# Reading a minibinder's interface with an endoribonuclease

The starting design is a 94-residue minibinder that lays its second and third helices against a mostly helical patch of its target, an endoribonuclease.

Target sequence: MSLMSNRNNISSGSEWEAKIGYSRAVRMGQLVSVSGTTASGPDGPVGGNDLGEQTREALRRIEAALTEAGASATDVIRTRMYLTDMSRWEEAGIAHGEVFGEIRPATTILEVSALIAPALLIEIEADAVIGD

Starting binder: GLSEEERRRRYRELRRAAKEALRYLRRELERLEADENPSREAKQALRMVKGYAGIIRGYAADAEQSGDYAYYRKEVEKYARKARKAVERYRAAR

Along binder helix 2, Met48 and Tyr52 rest on the target's Thr67, Ile55 covers Glu63 and Ala64, and Tyr59 and Asp62 face the charged stretch around Glu57 and Arg60. Helix 3 adds Tyr71, Tyr72, Tyr79 and Lys82.

All structures and binding effects described here are inferred by computation, not observed in experiments. Each variant is built from and compared with the best design so far, called the reference.

## 1. What do Y59F and K82R do together?

Binder Tyr59 lies against target Glu57 and Arg60 and hydrogen-bonds to the glutamate, while Lys82 forms a salt bridge with target Glu68. The variant ranks far worse and has no reliable bound pose. Losing the tyrosine hydroxyl may matter, but the two substitutions cannot be judged separately.

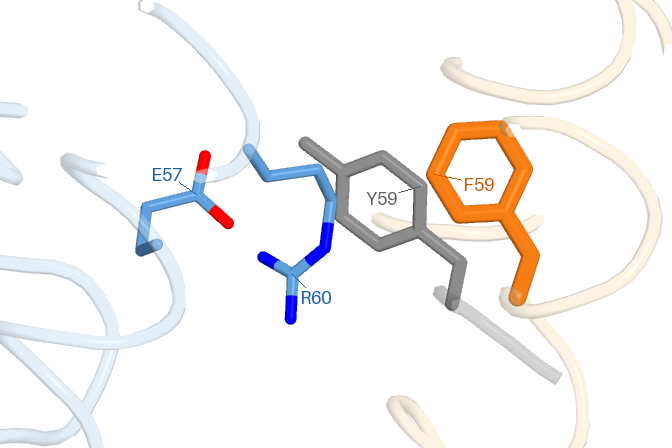
Y59F beside target Glu57 and Arg60, with the old side chain gray, the new one orange and target residues blue. Here and below, any dashes link polar atoms that lie close in one sampled model; some don't hold up in repeat predictions, and the text doesn't count them.

## 2. How do R47K and G58N fare?

On helix 2, Arg47 only grazes target Gly70, and Gly58 scarcely reaches target Arg60. This pair is predicted to improve binding and becomes the reference. Lys47 meets target Ala71 and forms a salt bridge with Asp75, while Asn58 leans on Arg60. Either new foothold could explain the gain.

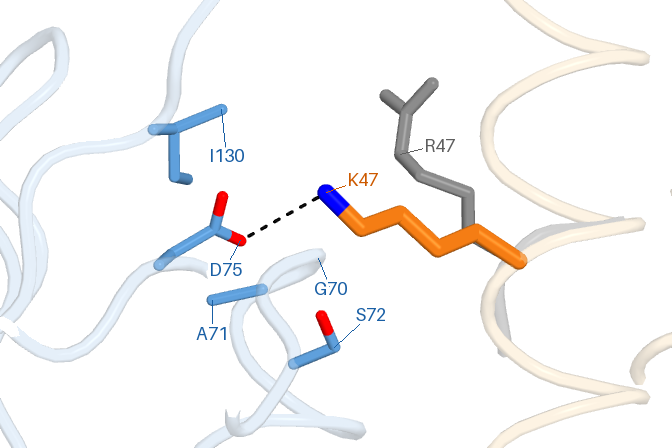
R47K with target Gly70, Ala71, Ser72, Asp75 and Ile130.

## 3. What happens with Y71R?

Tyr71, on helix 3, sits against target Val46 and Glu57 and hydrogen-bonds to Glu57 and Arg61. Arginine is predicted to diminish binding sharply. It keeps the Val46 contact, but the hydrogen bonds vanish and its positive charge lands near Arg61, probably adding repulsion.

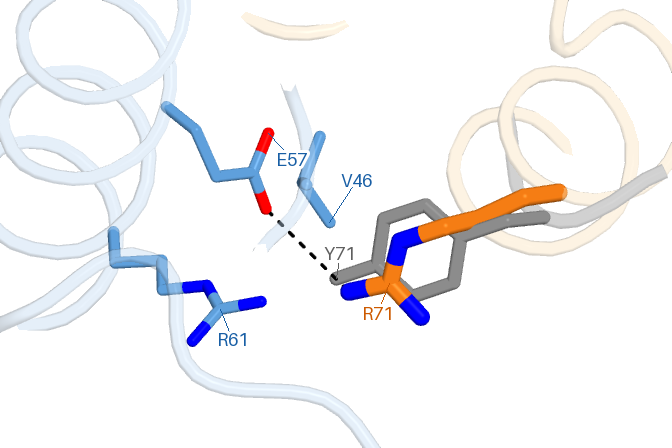
Y71R with target Val46, Glu57 and Arg61.

## 4. What does Y72F change?

Binder Tyr72 hydrogen-bonds to target Glu53 and Arg60. Without its hydroxyl the design ranks better, so Phe72 is carried forward. The ring now rests against Arg60, and binder Asn58 gains a hydrogen bond to target Glu63. Exposed hydrogen bonds compete with water, so a ring lying along the arginine may be worth more here.

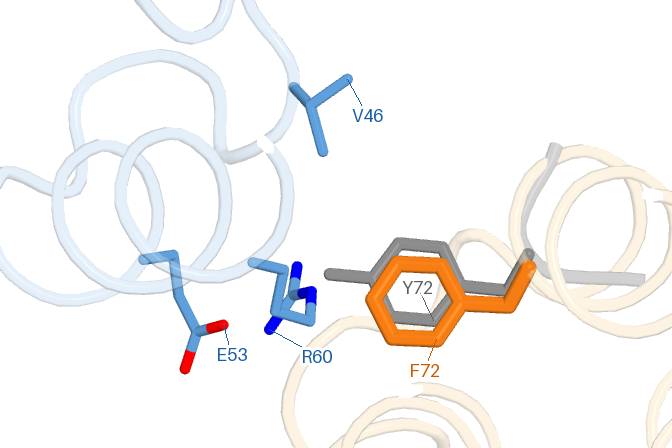
Y72F with target Val46, Glu53 and Arg60.

## 5. Where do K47E and F72P lead?

Binder Lys47 touches target Ala71 and pairs with Asp75, and Phe72 leans on Arg60. The result ranks far worse. Glu47 merely brushes target Thr67, Pro72 makes no lasting contact, and binder Gln65 lets go of target Glu53. Asn58 switches its hydrogen bond from Glu63 to Arg60. Charge reversal near Asp75 and proline in a helix are both plausible causes.

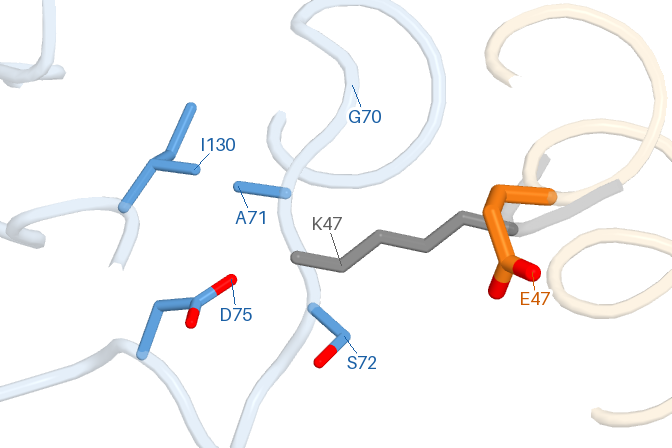
K47E with target Gly70, Ala71, Ser72, Asp75 and Ile130.

## 6. How does Y79F compare?

Tyr79, on helix 3, covers target Ala64. The ranking is essentially unchanged, and the reference keeps tyrosine. Phenylalanine covers the same alanine, suggesting that the hydroxyl contributes little.

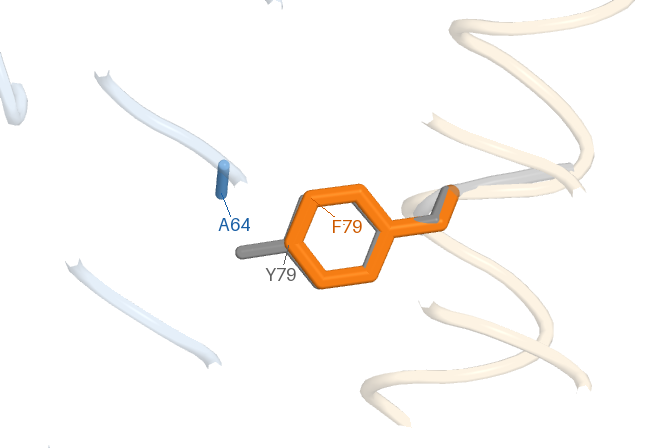
Y79F with target Ala64.

## 7. What follows from G51S?

Gly51, on helix 2, makes only glancing contact with target Thr67. Serine is predicted to impair binding severely, and no dependable pose emerges. The helices may approach too closely here to admit even a small side chain.

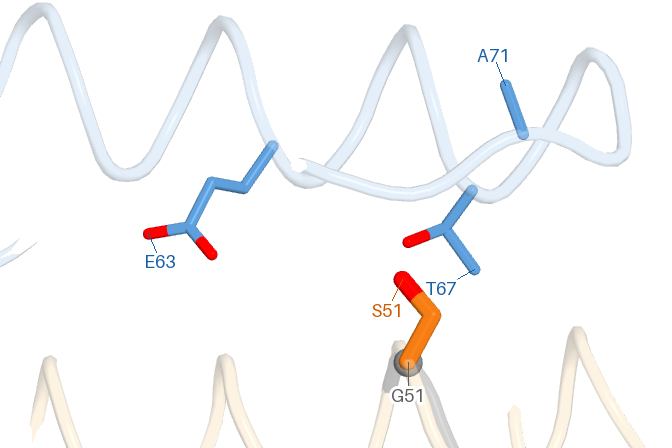
G51S laid onto the earlier design's pose, with target Glu63, Thr67 and Ala71.

## 8. What is the effect of Y79A?

This substitution trims binder Tyr79, which lies over target Ala64, to a methyl group. The variant ranks far worse. Ala79 has no stable contact, and binder Ile55 and Asn58 lose their hold on target Glu63, with Asn58 also leaving Arg60. Ile55 instead reaches Thr67, and binder Gln44 bonds to target Arg27. Since phenylalanine is tolerated, the ring probably helps seat the binder.

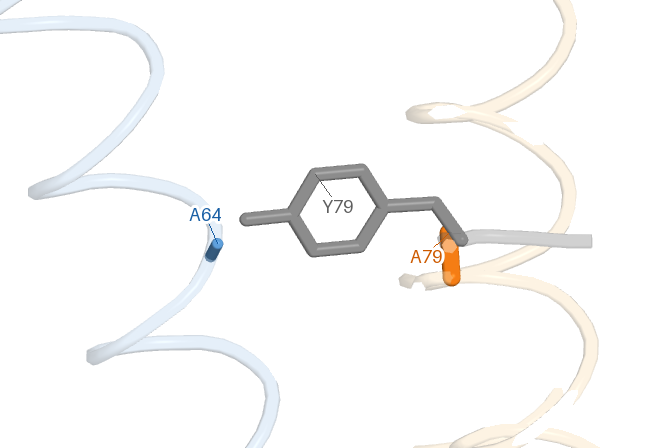
Y79A with target Ala64.

## 9. How does Y59K fare?

Binder Tyr59 spans target Glu57 and Arg60, hydrogen-bonding to the former. Predicted binding falls steeply with lysine, and the binder cannot be placed with confidence. Lysine could in principle pair with Glu57, but it lacks the ring's broad surface and may be repelled by the nearby arginines.

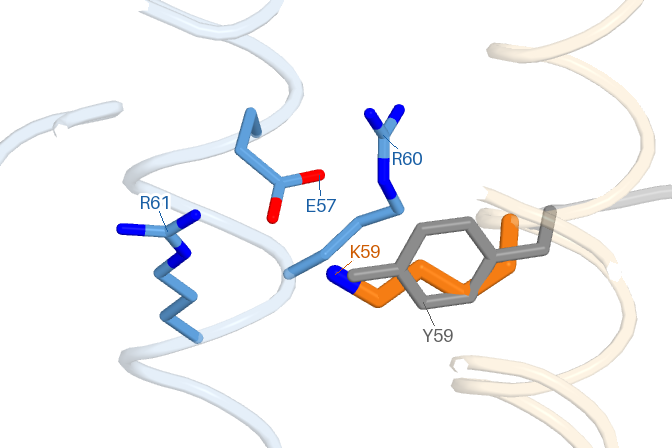
Y59K laid onto the earlier design's pose, with target Glu57, Arg60 and Arg61.

## 10. What comes of N58D with Y71L?

Binder Asn58 touches target Arg60 and bonds to Glu63, while Tyr71 engages Val46, Glu57 and Arg61. Together the substitutions rank worse. Asp58 stays on Arg60 but brings negative charge near Glu63. Leu71 loses the hydrogen bonds and only skims Val46, which binder Phe72 now contacts. Either substitution could be responsible.

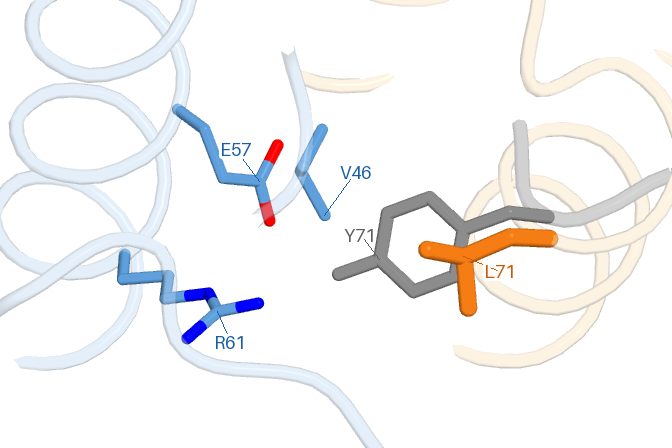
Y71L with target Val46, Glu57 and Arg61.

## 11. What about Y59K with Y71W?

Both binder tyrosines hydrogen-bond to target Glu57, and Tyr71 also bonds to Arg61. Replacing them is predicted to diminish binding greatly, leaving no trustworthy pose. Y59K does this alone, so the variant says little about tryptophan.

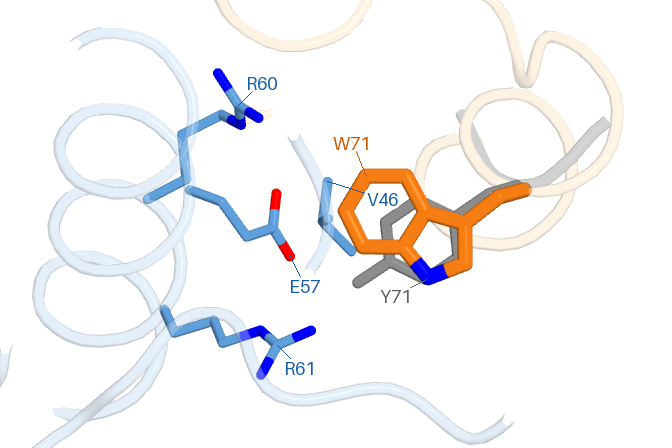
Y71W laid onto the earlier design's pose, with target Val46, Glu57, Arg60 and Arg61.

## 12. What does Y59R do?

Arginine now replaces the binder ring that lies across target Glu57 and Arg60. It ranks worse, though less drastically than lysine. Arg59 forms a salt bridge with Glu57 and still touches Arg60, perhaps because its flat end partly mimics a ring. However, it sits near the positive Arg61, and binder Ile55, Asn58 and Gln65 all lose contacts, which may outweigh the bridge.

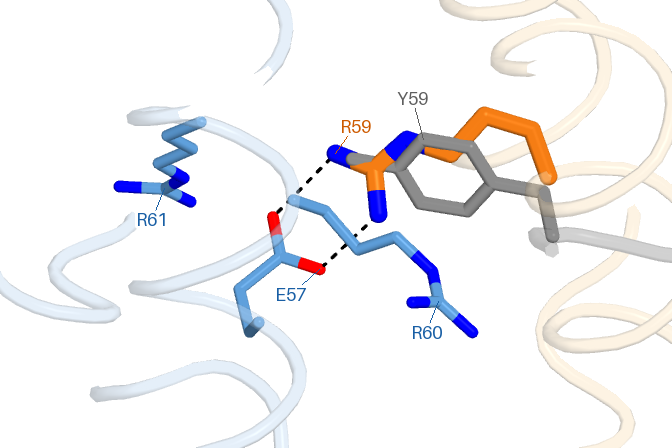
Y59R with target Glu57, Arg60 and Arg61.

## 13. How does D62G compare?

Asp62, on helix 2, forms a salt bridge with target Arg60. Glycine is predicted to boost binding and joins the reference. It has no persistent target contact, but binder Asn58 moves its hydrogen bond from Glu63 to Arg60. Removing the aspartate may free that arginine for other partners, although the contacts do not fully explain the gain.

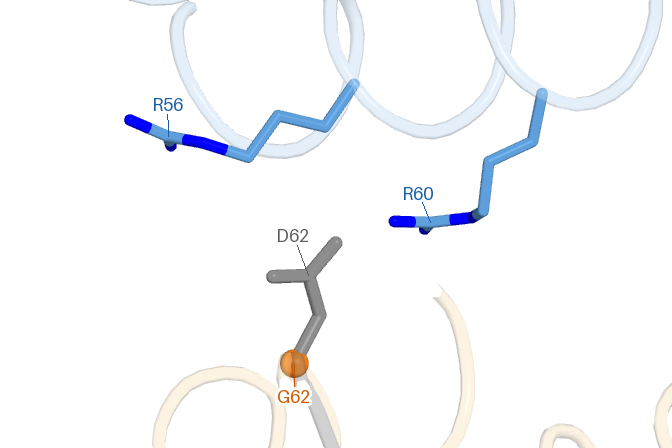
D62G with target Arg56 and Arg60.

## 14. What do G51T and F72L do together?

Binder Gly51 lightly touches target Thr67, and Phe72 rests on Arg60. This variant ranks far worse, with no convincing bound arrangement. Crowding at position 51 would fit the serine result, but leucine's share is unknown.

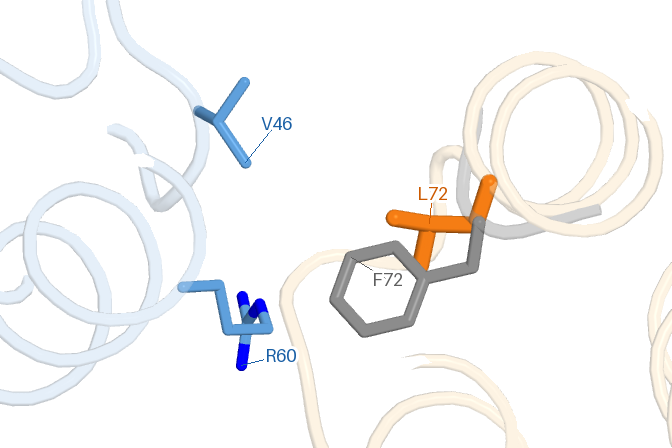
F72L laid onto the earlier design's pose, with target Val46 and Arg60.

## 15. What happens with A53H?

Ala53, on helix 2, has no regular contact with the target. Predicted binding stays about level, and alanine is retained. Histidine finds no target partner either, probably because the position lies outside the interface.

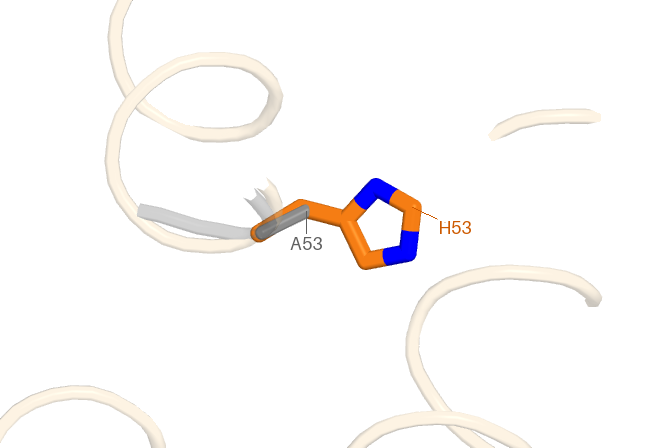
A53H, with no target residue close enough to draw.

## 16. Where do Y59I and Y71R lead?

The two binder tyrosines share target Glu57, with Tyr59 also touching Arg60 and Tyr71 reaching Val46 and Arg61. The pair of substitutions is predicted to impair binding heavily. Ile59 hardly reaches Arg60. Arg71 keeps Val46 and forms a salt bridge with Glu57, and binder Glu75 no longer sits near that like charge. These gains apparently cannot offset the lost rings and Arg71's closeness to Arg61.

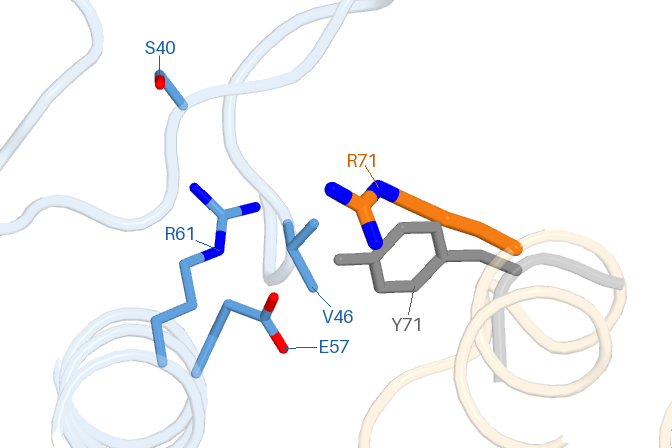
Y71R with target Ser40, Val46, Glu57 and Arg61.

## 17. What does M48Y change?

Met48, on helix 2, nestles against target Thr67. With tyrosine there, the design ranks worse. The ring reaches Thr67, Glu68 and Gly70, while binder Tyr52 and Asn58 gain hydrogen bonds to Glu68 and Glu63, respectively. But neighboring Lys47 loses target Gly70, Ala71 and its Asp75 salt bridge, so the added bulk may displace a more valuable interaction.

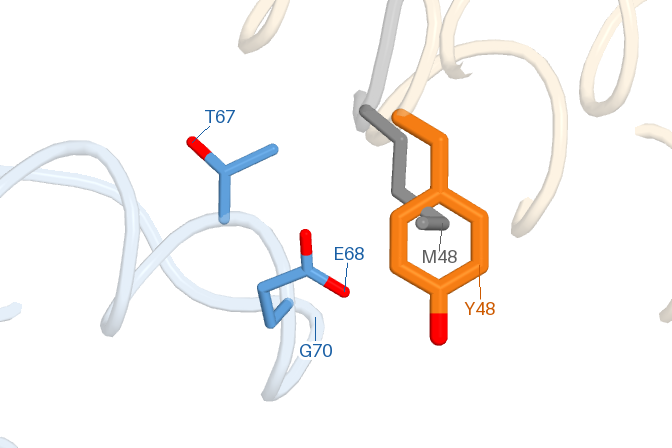
M48Y with target Thr67, Glu68 and Gly70.

## The resulting design and what this target wants

The best design carries R47K, G58N, Y72F and D62G. It ranks far better than the start, and its interface is predicted with confidence.

Final binder: GLSEEERRRRYRELRRAAKEALRYLRRELERLEADENPSREAKQALKMVKGYAGIIRNYAAGAEQSGDYAYFRKEVEKYARKARKAVERYRAAR

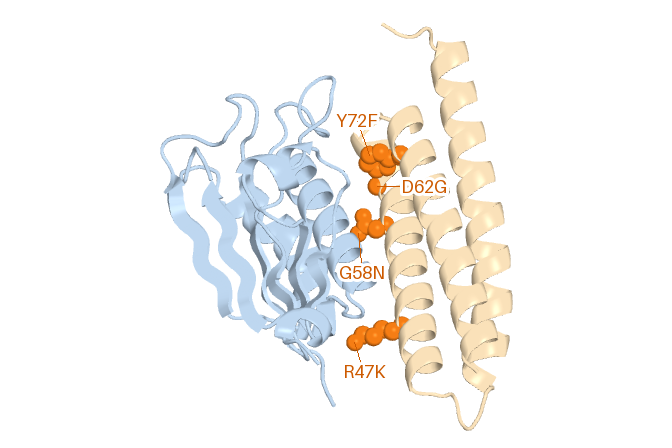
The whole final complex, with the target pale blue, the binder pale orange and side chains that differ from the start as orange spheres.

The predictions favor aromatic rings against this charged surface. Binder Tyr59 and Tyr71 combine broad contact with hydrogen bonds around target Glu57 and Arg61. Position 72 does better with phenylalanine than tyrosine beside Arg60, while position 79 accepts either ring over Ala64.

Along helix 2, they favor glycine at 51 facing target Thr67, methionine over tyrosine at 48, and glycine over aspartate at 62. Lys47, reaching target Asp75, and Asn58, meeting Arg60, are favored as a pair.

They argue against positive charges at binder positions 59 and 71, a side chain at 51, stripping the ring from 79, and changes that cost Lys47 its partners. An added salt bridge or hydrogen bond does not by itself improve predicted binding, so each is best weighed against the contacts it replaces.